Interviewer: The starting design is an 84-residue minibinder against a bacterial DUF2384 domain-containing protein.

Target: MSIQARVARGDLRAYEDSVRLTPPELVERLRDLLGAKLVAYLGSVQETRAVRQWADAADRRTPSTEVLNRLRMAYRIAALLRGKDSAAVVQAWFQGMNPRLDDLAPARLLREGDLEQVGAAILAAARAFAAAG

Starting binder: GILEELAEQLINAKTETESHNILLALVREWAGAKTDADKIAVIDAFVKVYKNVDNKNVKDRIEEDFELFGEIAEPQLKEVRADS

How does it sit?

Designer: All structures and outcomes here are computed, not measured. Binder helix 2 supplies most of the interface. H20 rests on target P99, while L24, V27 and W30 cover a hydrophobic patch formed by target A88, V89, A92, W93 and F129. R28 makes a salt bridge with target D85. From helix 4, N57, R61 and L68 reach target A92 and the loop at G96 and M97. Each round is compared with the reference, the best design so far.

Interviewer: What does the double substitution R61K/L68H do?

Designer: It ranks far worse. R61 hydrogen-bonds to the backbone of target A92 and touches G96, while L68 lies against that same alanine. The variant cannot be placed reliably, and neither substitution can be blamed alone.

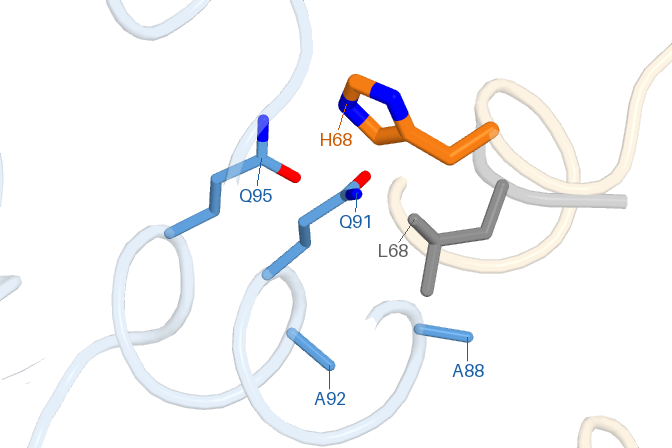
L68H, overlaid on the earlier pose near target A88, Q91, A92 and Q95, with the old side chain gray, the new one orange and target residues blue. These views use one predicted model apiece and draw its polar contacts as dashes; some don't hold up in repeat predictions, and the text doesn't count them.

Interviewer: And H20L, on helix 2?

Designer: That also ranks far worse. The histidine ring sits against target P99, and leucine yields no dependable pose. Hydrophobicity alone seems insufficient beside this loop.

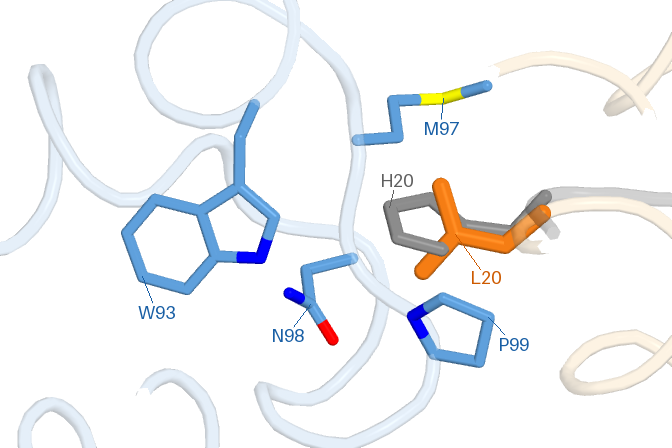
H20L beside target W93, M97, N98 and P99.

Interviewer: What about H20Y?

Designer: It ranks worse, again with uncertain placement. Tyrosine keeps a ring to offer target P99, but may be too long for the space. The start remains the reference.

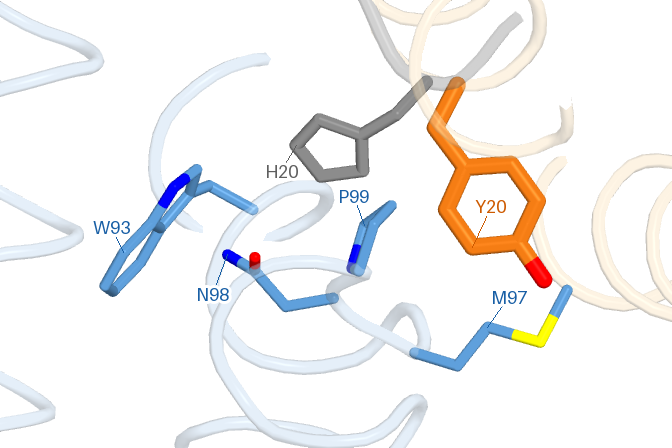
H20Y, overlaid on the earlier pose, with target W93, M97, N98 and P99.

Interviewer: How does E16S fare?

Designer: It ranks far better and becomes the reference. The helix 2 glutamate only grazes target P99, whereas serine hydrogen-bonds to target D103. Binder H20 also gains a hydrogen bond to the backbone of target M97. Replacing a negative charge near an aspartate with a small hydrogen-bond donor plausibly lets the helix settle against the loop.

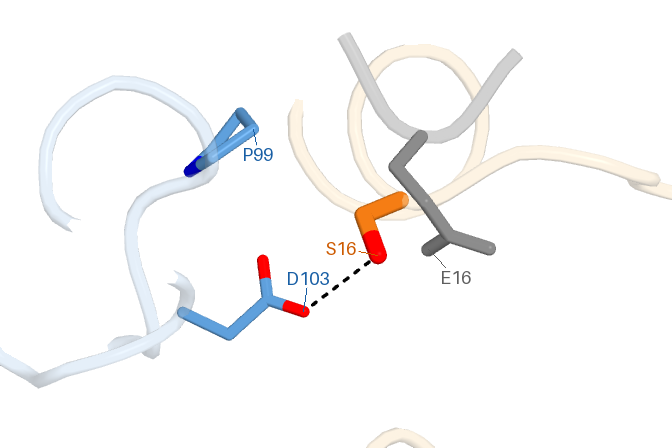
E16S with target P99 and D103.

Interviewer: With S16 in place, what does R28S do?

Designer: The design ranks worse. Arginine pairs with target D85 and leans on V89, despite the like charge of target K84 nearby. Serine loses the salt bridge and scarcely reaches the valine. The bond from binder S16 to target D103 disappears too.

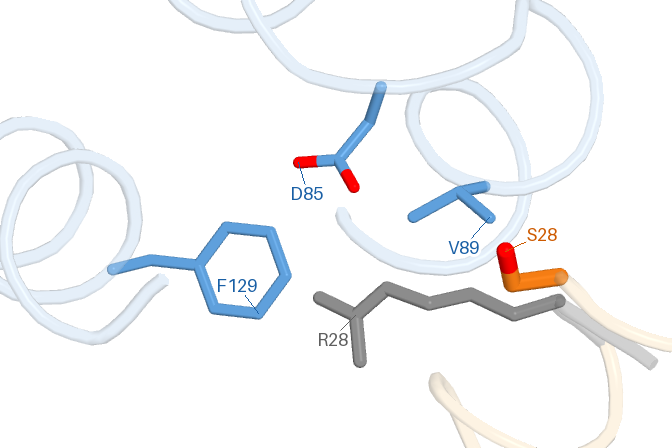
R28S near target D85, V89 and F129.

Interviewer: And L24I?

Designer: This ranks better and is carried forward. Leucine touches target A92, W93 and F129, while isoleucine keeps only F129 in this model. Binder T17 gains contact with target P99, and binder H20 loses target N98. Branching closer to the backbone may reseat the helix, but the contacts do not clearly explain the gain.

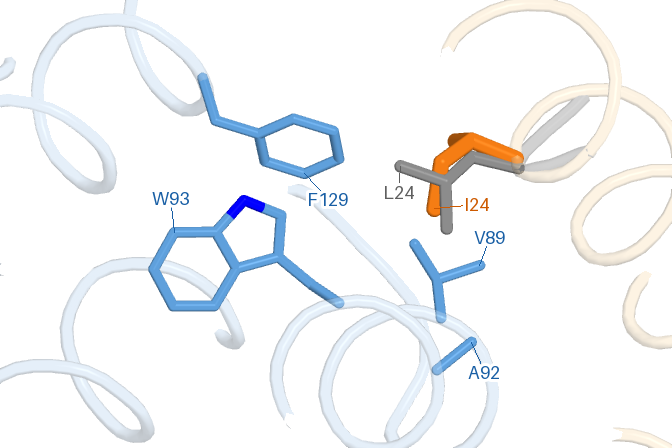
L24I among target V89, A92, W93 and F129.

Interviewer: What happens with V27L?

Designer: It ranks far worse. Valine fits against A88, V89 and A92 on the target helix, and leucine leaves no trustworthy pose. Its longer reach may hold the two helices apart.

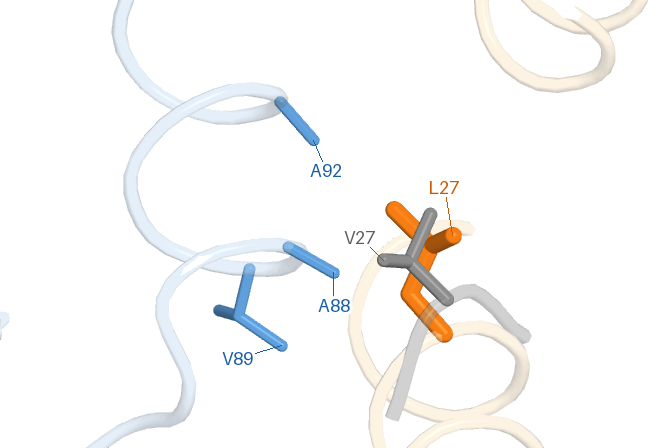
V27L facing target A88, V89 and A92.

Interviewer: What about L68M, on helix 4?

Designer: Methionine ranks worse. In the current reference, leucine rests on target Q91. Methionine keeps that contact and adds target A88, so touching more is no guarantee. The cost of ordering a flexible side chain might outweigh the addition.

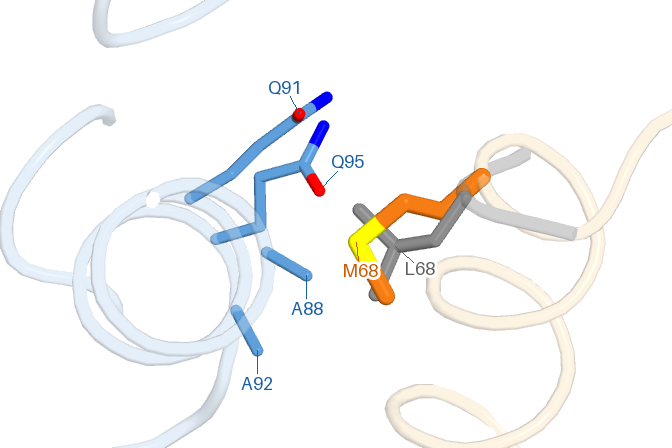
L68M with target A88, Q91, A92 and Q95.

Interviewer: How does R28Y/E64S compare?

Designer: The pair ranks far worse. Tyrosine hydrogen-bonds to target K84 and D85 and still covers V89, but cannot form a salt bridge. Binder W30 also loses target A88. Position 64 only brushes the target before and after, which suggests the lost charge matters, though this round cannot separate the substitutions.

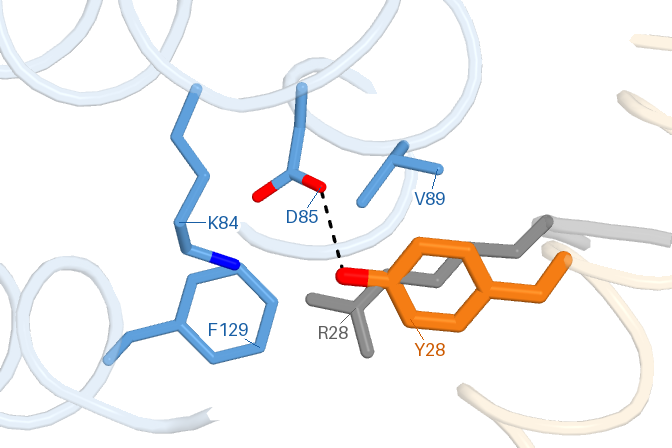
R28Y near target K84, D85, V89 and F129.

Interviewer: And S16P/E67M?

Designer: That ranks far worse as well. Proline touches target D103 but has no donor to replace serine's hydrogen bond. On helix 4, position 67 trades a faint contact with target Q95 for one with target K37. The missing bond is a plausible cause, but either substitution could contribute.

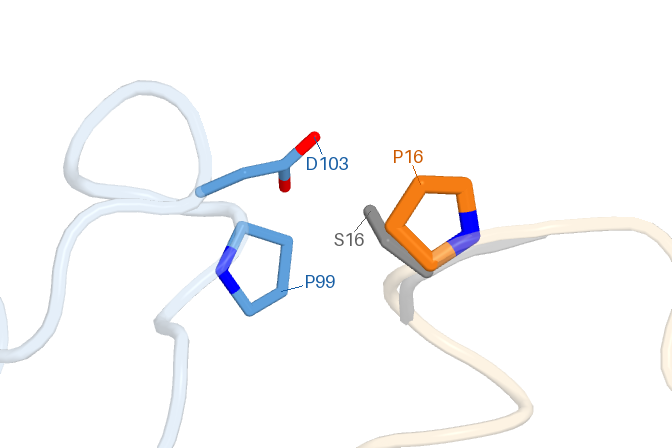
S16P beside target P99 and D103.

Interviewer: What does H20S do?

Designer: It ranks far worse. Serine still touches target P99, but histidine's hydrogen bond to the backbone of target M97 is gone. In this setting, serine may be too short to reach.

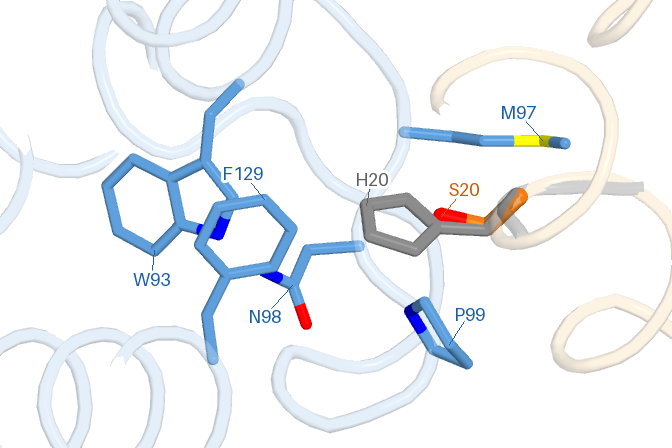
H20S with target W93, M97, N98, P99 and F129.

Interviewer: How about R28K?

Designer: Lysine ranks worse, although it keeps both the salt bridge to target D85 and the contact with V89. Its charge lies near target K84, but arginine's does too in some models, so repulsion is an incomplete explanation. Arginine's broad, flat tip may simply suit the site better.

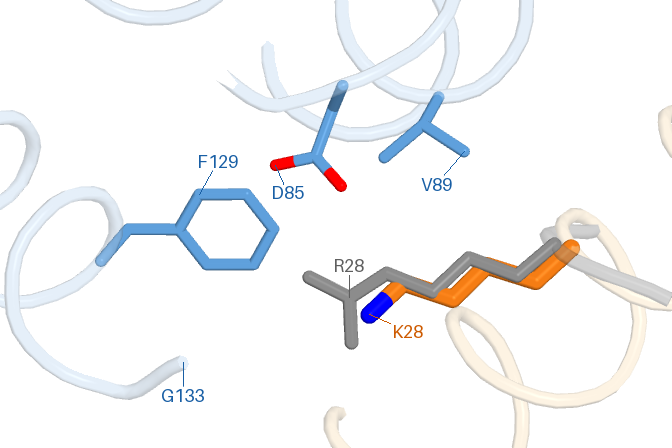
R28K near target D85, V89, F129 and G133.

Interviewer: And E4D, on helix 1?

Designer: The ranking is about the same, and the reference stays. Neither acidic side chain makes lasting contact with the target.

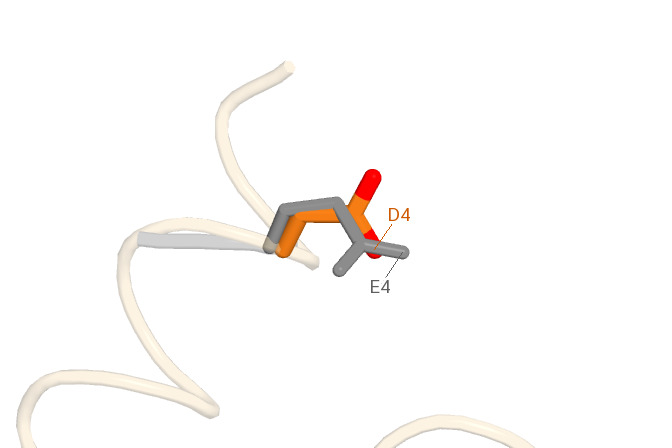
E4D, with no target residue close enough to draw.

Interviewer: What comes of R28I?

Designer: It ranks far worse, with no reliable placement. Isoleucine cannot replace arginine's pairing with target D85, and a branched hydrophobic group probably sits poorly at this charged edge.

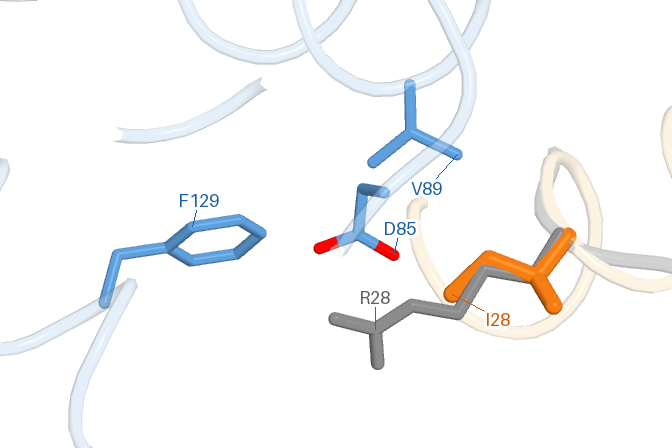
R28I, overlaid on the earlier pose, with target D85, V89 and F129.

Interviewer: What about A31E/L68A?

Designer: This pair ranks far worse. In the reference, A31 on helix 2 skims target S86 and A88, and binder L68 meets target Q91. The variant's pose is uncertain. Glutamate may crowd the interface, or alanine may remove useful packing, but their effects cannot be told apart.

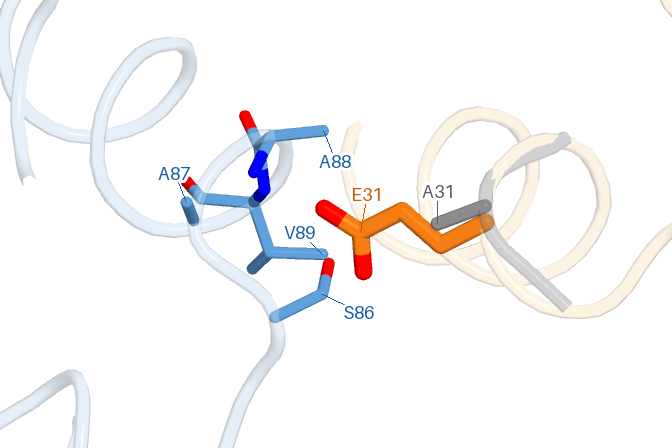
A31E, overlaid on the earlier pose, near target S86, A87, A88 and V89.

Interviewer: How does S19W do?

Designer: It ranks about level and is not kept. Serine on helix 2 hardly reaches target M97, while tryptophan lies against it. There seems to be room for the large ring, but no predicted benefit.

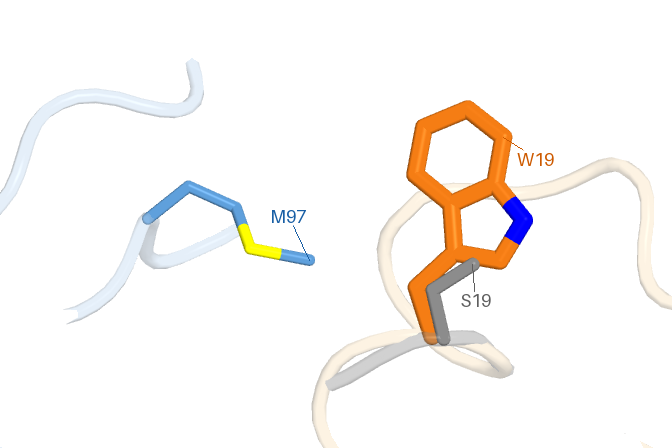
S19W beside target M97.

Interviewer: And R61T/E64R, on helix 4?

Designer: Together they rank far better, giving a new reference. By this stage R61 only rests on target G96. Threonine keeps that contact and adds a hydrogen bond to the backbone of target M97. R64 lies against target Q95, which glutamate merely grazes.

Elsewhere, binder S19 and N57 gain contact with target M97 and binder E67 hydrogen-bonds to target Q95, while binder T17 leaves target P99. A shorter residue at 61 and a longer one at 64 may fit the target's contour better, but the credit belongs to the pair.

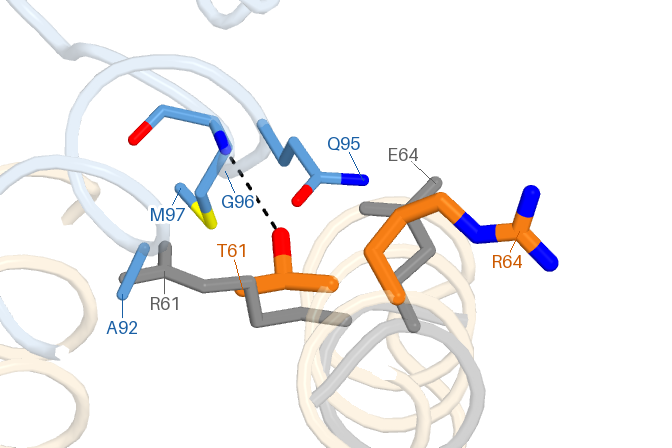
R61T/E64R with target A92, Q95, G96 and M97.

Interviewer: From there, what does H20S/V27I do?

Designer: It ranks about the same, so the reference holds. This time serine preserves both the contact with target P99 and the bond to the M97 backbone, which suggests that the bond matters more than the ring. I27 keeps target V89 and A92 but loses A88. Binder L68 gains target A92, and binder R28 loses target V89. Either V27I or the altered helix 4 could be why serine is now tolerated.

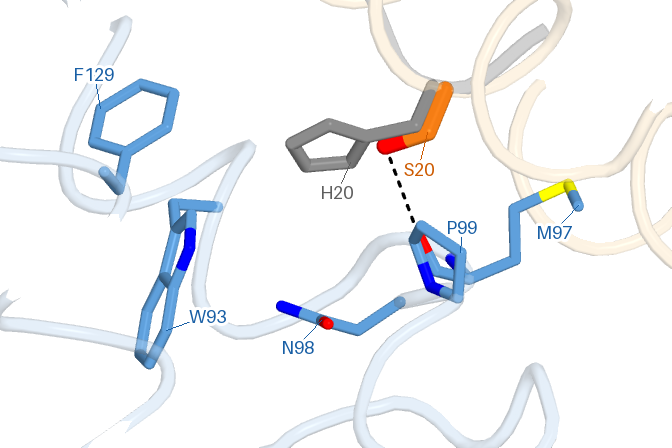
H20S among target W93, M97, N98, P99 and F129.

Interviewer: And V58L?

Designer: The ranking hardly moves, and valine stays. Both helix 4 side chains just brush target M97. Binder L68 gains target A92, while binder S19 loses target M97 and binder E67 loses its bond to target Q95. These shifts may offset one another.

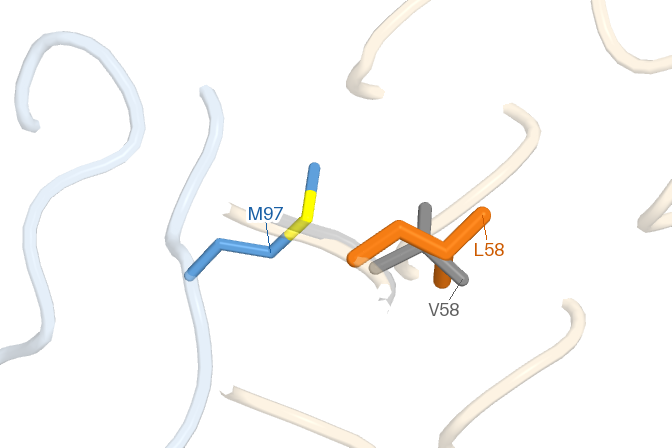
V58L near target M97.

Interviewer: Which design is best overall?

Designer: The one carrying E16S/L24I/R61T/E64R. It ranks far better than the start, and its interface is predicted with confidence.

Final binder: GILEELAEQLINAKTSTESHNILIALVREWAGAKTDADKIAVIDAFVKVYKNVDNKNVKDTIERDFELFGEIAEPQLKEVRADS

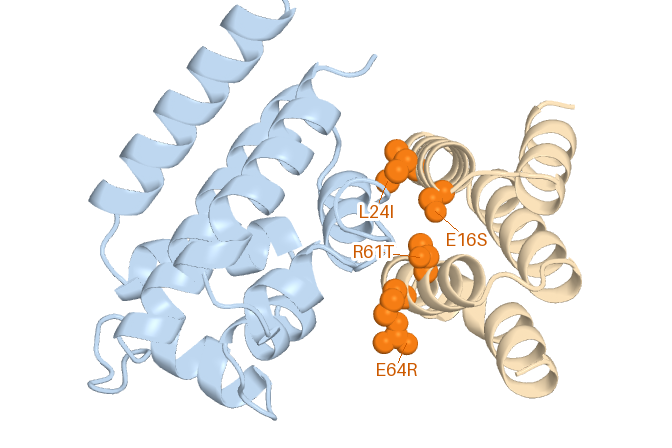
The final complex, with the target pale blue, the binder pale orange and side chains that differ from the start as orange spheres.

Interviewer: So what does this target want from a binder?

Designer: The predictions favor a compact hydrophobic center flanked by polar anchors. On helix 2, I24, V27 and W30 cover target A88, V89, A92 and F129, while S19 and L23 meet target M97. At one end, arginine at 28 is the preferred partner for target D85. At the other, a small donor at 16 bonds to target D103, and position 20 bonds to the target's M97 backbone, more consistently as histidine than as serine.

On helix 4, they favor T61 and R64 together, along target Q95, G96 and M97. Binder N57 and E67 support that stretch, and L68 rests on target Q91.

They disfavor glutamate at 16, leucine or tyrosine at 20, leucine at 27, methionine at 68 and every replacement tried at 28. Extra bulk at 19 or 58 brings no predicted gain.